Antibody variants against ADP-ribosylation/crystallin J1

The target is bacterial ADP-ribosylation/crystallin J1: MTAIRPKTTVLYRPIGRKELDLIAESGFLAFPPRLPGQPIFYPVLNESYATQIARDWNTNDAASGFVGFVTRFRVRSAFLARYEVKTVGGSAHQEYWIPAEDLDEFNQNLDGPIEVIAEFLPRGRSA

The starting antibody Fv, numbered sequentially along each chain, is: VH: QVQLQESGPGLVAPSQSLSITCTVSGFSMTIYGVNWVRQPPGKGLEWLGMIGLKGTTKYNSALKSRLSISKDNSKSQVFLKMNSLHTDDTARYYCARERNAIMDYWGQGTTVTVSS VL: DIVLTQSPASLSASVGETVTITCRASGNIRNMLAWYQQKQGKSPQLLVYYADRLADGVPSRFSGSGSGTQYSLKINSLQPDDFGSYYCQHSYKGSTFGGGTKLEIK

Here is the predicted structure of the unmutated complex.
């Protein structure tokens, strides 16, 4: 007999090396706490948007280690109902703004692993 | 395209040590871990251990005293060593890419026979 | 360590039938359970992960279900290519395979 599971929303997040390492340490079950001065956690609704950031921004960012990864994960829709979807820039650029103080609760509402679905490395480098 | 290939000695005497090399391509071992799994003839799968993207190892508790897993990221190779071999260690040995705590790509395996 | 018990150990079925294979864990594994298929002479292949998520390229007639300590793999409308062995595997605080289920043509 199959258990009934809550409805979930698929979200994405572009990340760098340090965040990947911390996610891996959690067993791919949690995002790390925000750094000081980072009051908002930004999961995005569009895979193409996350891909653009990972490929184009993270690969040029020293804090990211000059690499980008796209993560995909599911979050209980009832939890997300507390927040509005924000459109930033073009209409395919949708995200949630999750306060840093809510990130522990956000992690408790993840359904399943945080999946790495794409990776972008610097040109001319071995991984 | 993701590929893994095991290379081992074929035949090994009891009490000696086993060394198997897994050569990988199409992915970086700084991003994905690698598992080792074996299968004795006609029997099921047995997890041996793994090495993570940062080099941390985990082992099957029943075999931990005899196992060592290491890797060389620059050569795209993972190494399995097993000491104090018994005839019960005869099996097909696989390496498999770890993605999100599961094994999504497997090598074809290499057969090791432990016999005097 | 968590032990996985698969049932049945072997199963005979005809093409077109629907079969269910079960995997019971000795403790709660929080849906961190995968199913693998192994055809004779071949390497295992991932079918299902996180209890009910189908791996890429796996036909939709395969489905996984369960939570806590009880999990199942269901195969609807068996095809000739589905015969072989099936293994569950957990990844909660370590890793272990179940004993396997051999699915044979009737």
């Amino acid at each position: 007999m199959t258990a009934i599971r809550p409805k979930t929303t698929v979200l994405y997040r572009p990340i760098g090396r340090k965040e990947l390492d911390l996610i891996a340490e959690s067993g791919f079950l949690a995002f790390p706490p925000r750094l000081p001065g980072q009051p908002i956690f930004y999961p995005v609704l569009n895979e193409s948007y996350a891909t653009q950031i990972a490929r184009d921004w993270n690969t040029n960012d020293a804090a990211s280690g000059f690499v980008g990864f796209v993560t995909r994960f599911r979050v209980r829709s009832a939890f997300l109902a507390r927040y509005e979807v924000k459109t930033v820039g073009g209409s395919a650029h949708q995200e949630y703004w999750i306060p840093a103080e809510d990130l522990d609760e956000f992690n408790q509402n993840l359904d399943g692993p945080i999946e790495v679905i794409a990776e972008f490395l610097p040109r001319g480098r071995s991984a | 395209q993701v590929q893994l290939q095991e290379s081992g000695p074929g035949l090994v005497a009891p009490s000696q040590s086993l060394s198997i090399t897994c050569t990988v391509s199409g992915f970086s071992m700084t991003i994905y871990g690698v598992n080792w799994v074996r299968q004795p003839p006609g029997k099921g799968l047995e997890w041996l251990g793994m090495i993570g993207l940062k080099g941390t190892t985990k082992y099957n508790s029943a075999l931990k005293s005899r196992l060592s897993i290491s890797k060389d990221n620059s050569k795209s190779q993972v190494f399995l060593k097993m000491n104090s071999l018994h005839t019960d260690d005869t099996a097909r040995y696989y390496c498999a890419r770890e993605r999100n705590a599961i094994m999504d790509y497997w090598g074809q395996g290499t057969t090791v026979t432990v016999s005097s | 360590d968590i032990v996985l018990t698969q049932s049945p150990a072997s199963l005979s079925a005809s093409v077109g039938e629907t079969v269910t294979i079960t995997c019971r864990a000795s403790g709660n594994i929080r849906n961190m359970l995968a199913w693998y298929q192994q055809k004779q002479g071949k390497s295992p292949q991932l079918l299902v992960y996180y209890a009910d998520r189908l791996a890429d390229g796996v036909p939709s007639r395969f489905s996984g279900s369960g939570s806590g300590t009880q999990y199942s793999l269901k195969i609807n409308s068996l095809q000739p290519d589905d015969f072989g062995s099936y293994y569950c595997q957990h990844s909660y605080k370590g890793s272990t395979f179940g004993g396997g289920t051999k699915l044979e043509i009737k």

All structures and binding effects here are computed and would need experiments to confirm them.

What do heavy-chain I31R and light-chain Y50L do to target engagement? I31 packs against target F69 and E119, while Y50 lies along target D111, G112 and P113 and hydrogen-bonds to the G112 backbone. Engagement is probably much weaker, with no reliable pose. Crowding by arginine or loss of the tyrosine's broad ring could be responsible.

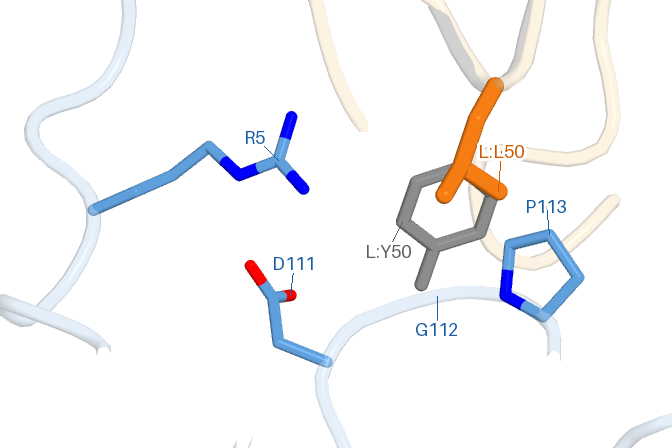
Light-chain Y50L is overlaid on the earlier pose near target R5 and D111 to P113, with the old side chain gray, the new one orange and target residues blue. These views use one predicted model apiece and draw its polar contacts as dashes; some don't hold up in repeat predictions, and the text doesn't count them.

How is binding affected by heavy-chain S28T and I31T? S28 touches target A127, and I31 meets target F69 and E119. Negatively, by prediction, and the pose becomes uncertain. The smaller, polar threonine may cover F69 less well than isoleucine.

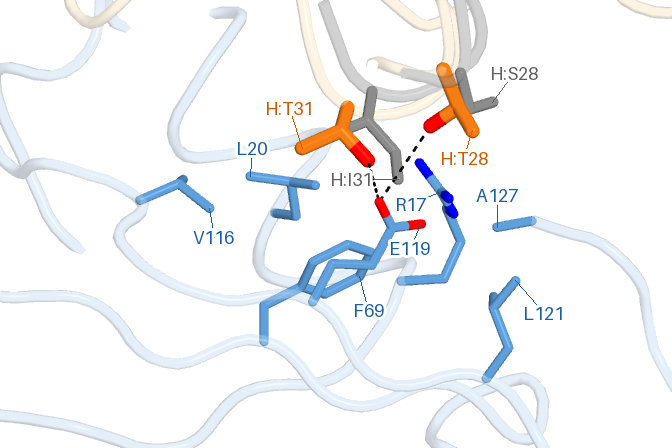
Heavy-chain I31T and S28T appear with target F69, E119 and A127.

Keep, cut or indifferent: heavy-chain L53E with light-chain D52Q? L53 rests on target L20 and A24, and D52 forms a salt bridge with target R5. Cut; predicted binding worsens sharply. No dependable pose emerges, perhaps because the pair puts charge on a nonpolar helix patch and neutralizes R5's partner.

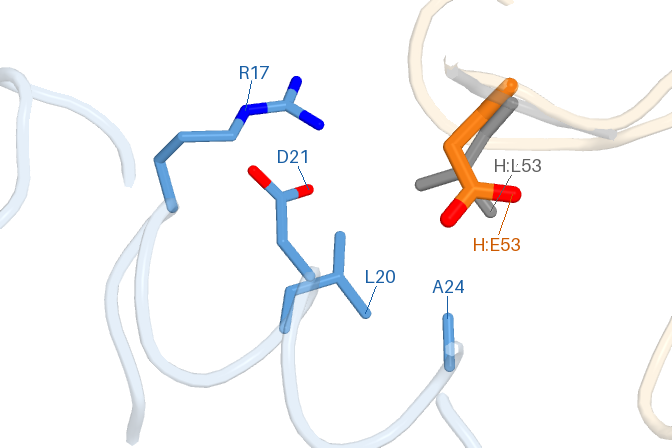
Heavy-chain L53E is overlaid on the earlier pose beside target L20, D21 and A24.

Do heavy-chain Y32N and light-chain M32Q make the binder stick better? Y32 packs against and hydrogen-bonds to target E119, and M32 touches target L29. No, modelled binding stays roughly level, so neither is adopted. N32 makes no lasting contact, while Q32 still reaches L29. The E119 bond appears dispensable here.

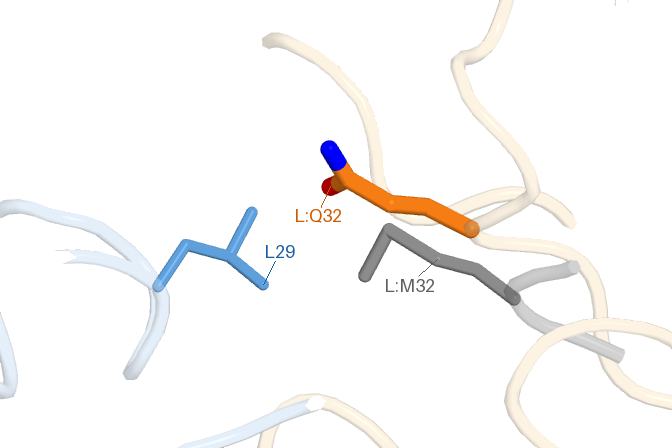
Light-chain M32Q appears with target L29.

Would a variant with heavy-chain S28T and Y32Q bind less well than the working design? The original residues contact target A127 and E119, respectively. No, it is expected to bind about as well, and is set aside. T28 loses A127, Q32 keeps the E119 hydrogen bond, and some light-chain contacts rearrange. This tolerance of S28T points toward I31T as the earlier liability.

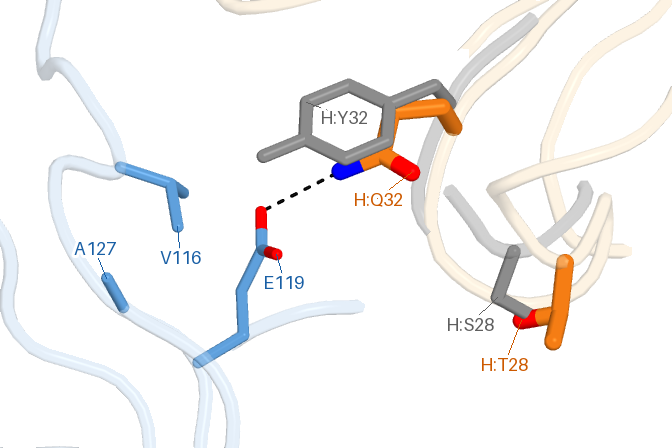
Heavy-chain Y32Q and S28T appear with target V116, E119 and A127.

If we swap in heavy-chain L53Y and light-chain R53S, does the binder hold on differently? L53 covers target L20 and A24. R53 makes a salt bridge and a hydrogen bond with target D111 and packs on target R74, close to the like charges of R74 and R5. Yes, its predicted hold is far weaker, and its placement is unclear. Tyrosine may be too bulky, and serine too short to reach a partner.

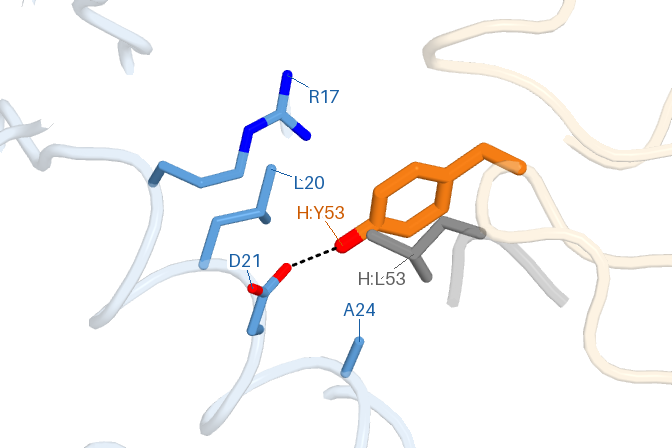
Heavy-chain L53Y appears with target R17, L20, D21 and A24.

What follows for engagement from light-chain D52K and R53Y? The original residues form salt bridges with target R5 and D111, respectively. Engagement is probably much weaker, with no trustworthy pose. Both charge pairs are removed, and lysine would plausibly repel R5.

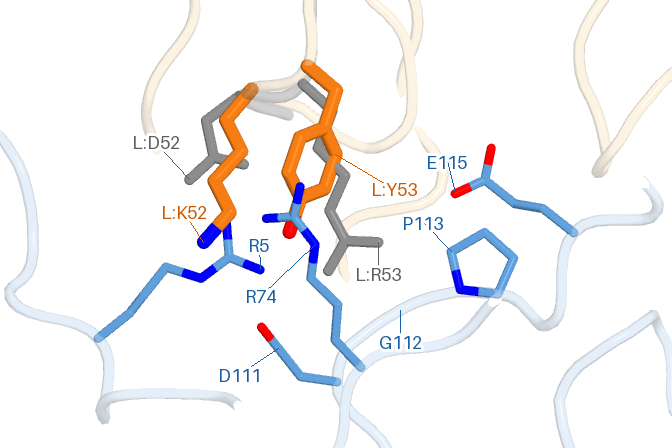
Light-chain R53Y and D52K are overlaid on the earlier pose near target R5, R74 and D111.

How does binding respond to heavy-chain L53Y and K54N? L53 sits against target L20 and A24, and K54 against target D21. Negatively, in the model, and the pose is unresolved. A second loss involving L53Y suggests a poor fit, though neither variant tests it alone.

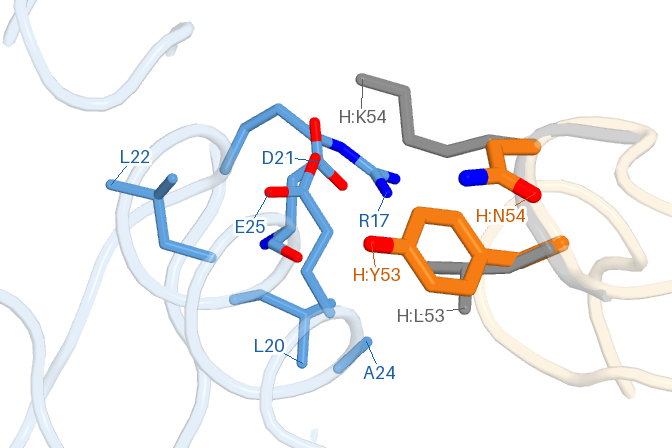
Heavy-chain L53Y and K54N are overlaid on the earlier pose near target L20, D21, A24 and E25.

What is your call on light-chain Y50D with R53H? Y50 lines target D111 to P113, and R53 pairs with D111. Cut; computed binding falls steeply. The model cannot place the binder reliably. Aspartate likely gives up ring packing while bringing like charge toward D111.

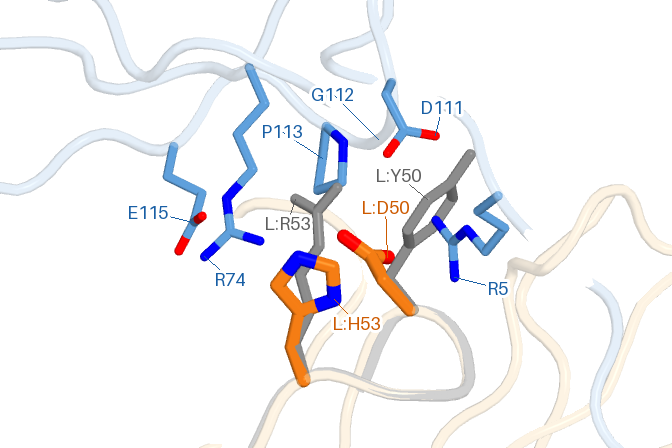
Light-chain Y50D and R53H are overlaid on the earlier pose near target R74 and D111 to P113.

Would heavy-chain Y32I and R99F help the binder stick? Y32 hydrogen-bonds to target E119, and R99 to the backbone of target V116. No, predicted binding is worse, with no settled pose. Two hydrophobic side chains may suit this polar stretch poorly.

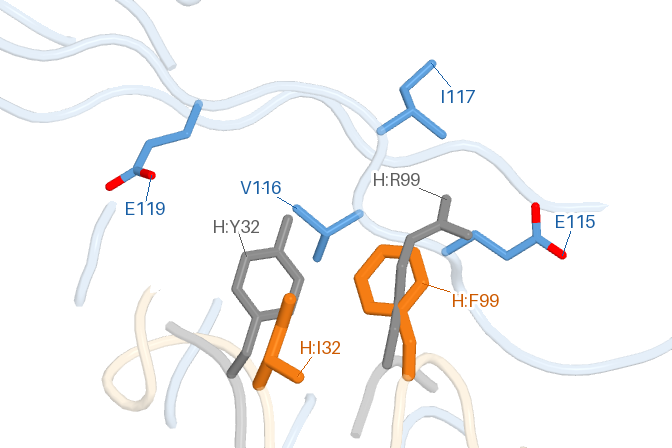
Heavy-chain R99F and Y32I appear with target E115, V116 and E119.

Would heavy-chain L53G with R99K bind less well than the working design? L53 packs on target L20 and A24, and R99 bonds to the target V116 backbone. Yes, less well by prediction, and the pose is in doubt. Glycine has no side chain to cover the helix, a plausible cost.

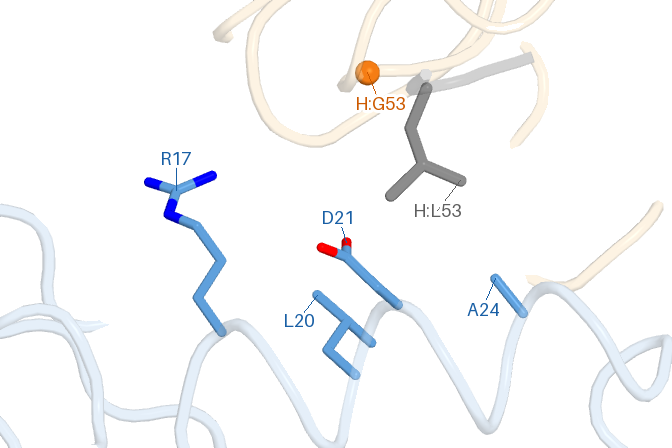
Heavy-chain L53G appears with target L20, D21 and A24.

Do heavy-chain R99K and N100M change the binder's hold? R99 bonds to the target V116 backbone, and N100 touches target E115. Yes, it is predicted to hold on better, and this becomes the working design. K99 only grazes V116, but M100 spreads across target F28, P113 and E115, which may explain the gain. Since R99K appears here too, L53G looks the likelier cause of the preceding loss.

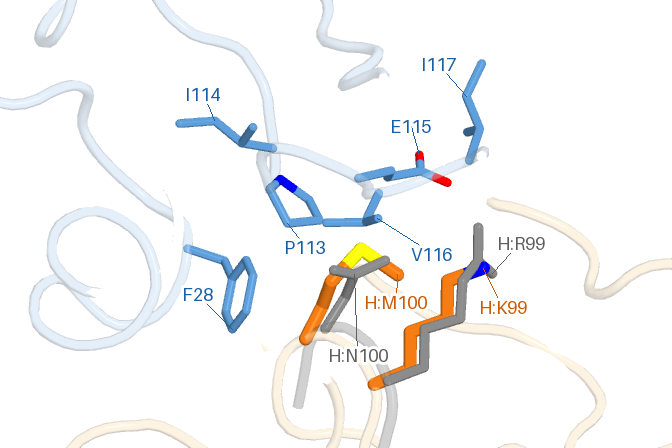
Heavy-chain N100M and R99K appear with target F28, P113, E115 and V116.

What consequence do you predict for heavy-chain T30E and light-chain Y50R? T30 hydrogen-bonds to target R17, and Y50 lies along target D111 to P113. Engagement is probably far weaker, and no convincing pose is found. Both new charges look complementary to nearby target residues, but that may not make up for losing the tyrosine's fit.

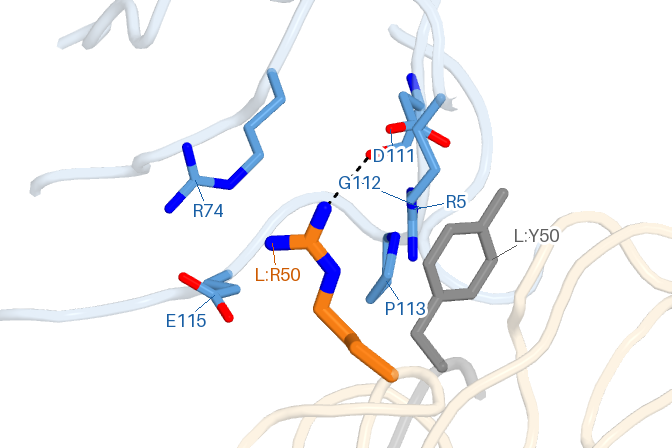
Light-chain Y50R appears with target R5, R74 and D111 to P113.

How is binding affected by heavy-chain L53F and light-chain R53L? In the working design, L53 touches target A24, and R53 forms salt bridges with target D111 and E115. Negatively, according to the model. F53 contacts target D21 and A24, but the new leucine merely brushes target P113. Light-chain M32 loses target L29, and light-chain Y50 loses its D111 packing and G112 bond. Removing charge pairs without substitutes may loosen this side.

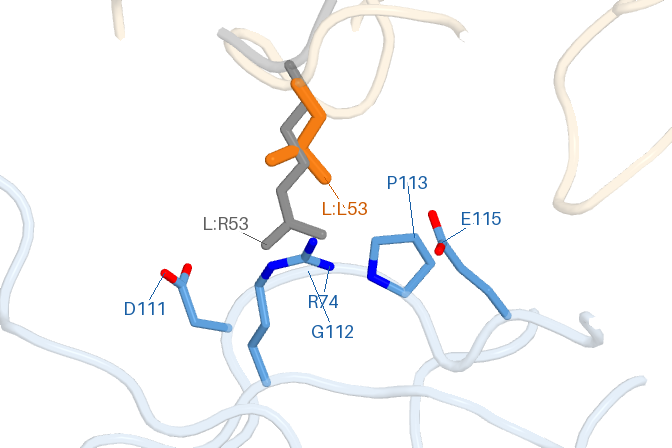
Light-chain R53L appears with target R74, D111, P113 and E115.

Keep, cut or indifferent: heavy-chain G52N with K54V? G52 has no stable contact, while K54 packs on target D21 and forms a salt bridge with target E25. Keep; predicted binding improves greatly, making this the working design. N52 hydrogen-bonds to E25, and V54 packs on D21 and E25. Heavy-chain T56 also bonds to E25, and heavy-chain L53 gains D21. A closer fit to the helix seems to outweigh the lost salt bridge, though the two replacements cannot be credited separately.

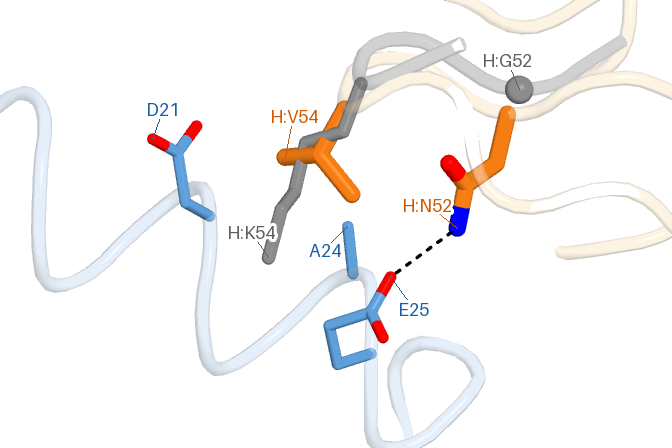
Heavy-chain K54V and G52N appear with target D21, A24 and E25.

Do heavy-chain M100N and light-chain R53E make the binder stick better? M100 covers target F28, P113 and E115. R53 pairs with target D111 and E115 but sits near target R5 and R74. Yes, predicted binding improves, and both are kept. The pose shifts: the restored N100 touches E115 and bonds to the target V116 backbone, while E53 forms a salt bridge with R74. Light-chain Y49 and Y50 lose hydrogen bonds to target E115 and G112, respectively, and light-chain R30 gains one to G112. Turning repulsion into attraction at R74 may help, but neither replacement is isolated.

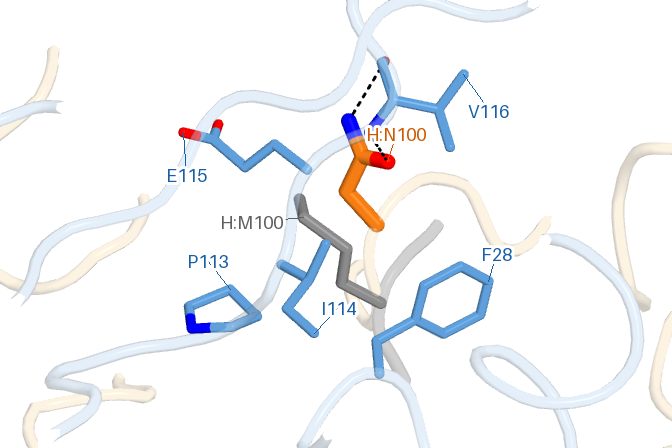
Heavy-chain M100N appears with target F28, P113, E115 and V116.

The best design overall carries heavy-chain G52N, K54V and R99K with light-chain R53E. It has a confidently modelled interface and is predicted to bind far better than the start: VH: QVQLQESGPGLVAPSQSLSITCTVSGFSMTIYGVNWVRQPPGKGLEWLGMINLVGTTKYNSALKSRLSISKDNSKSQVFLKMNSLHTDDTARYYCAREKNAIMDYWGQGTTVTVSS VL: DIVLTQSPASLSASVGETVTITCRASGNIRNMLAWYQQKQGKSPQLLVYYADELADGVPSRFSGSGSGTQYSLKINSLQPDDFGSYYCQHSYKGSTFGGGTKLEIK

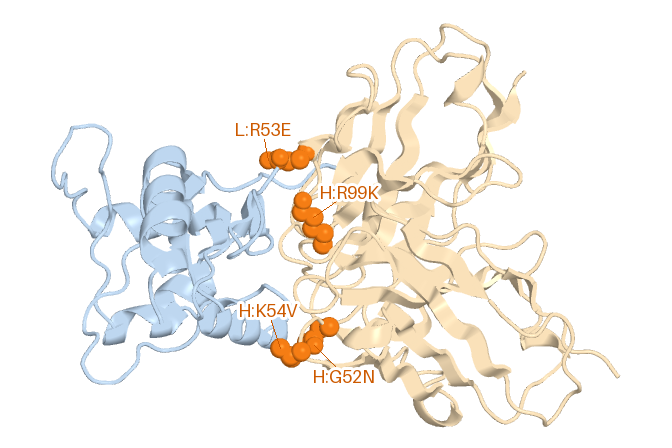
The final complex shows the target in pale blue, the binder in pale orange and the side chains that differ from the start as orange spheres.

What does this target want from a binder? Along its helix from L20 to E25, the predictions favor heavy-chain L53 and V54 for packing, with N52 and T56 hydrogen-bonding to target E25. They also favor keeping heavy-chain T30 by target R17 and hydrophobic I31 by target F69. Heavy-chain 32 tolerates tyrosine or an amide, 99 accepts lysine, and 100 accommodates methionine or asparagine, depending on context. On the light chain, they favor aromatic Y50 against target D111 and G112, with acidic D52 and E53 facing target R5 and R74.

Replacements always came in pairs, so individual effects remain uncertain. Still, the predictions argue against replacing heavy-chain I31 or light-chain Y50, putting glycine, glutamate or an aromatic ring at heavy-chain 53, and removing the charge from light-chain 52 or 53.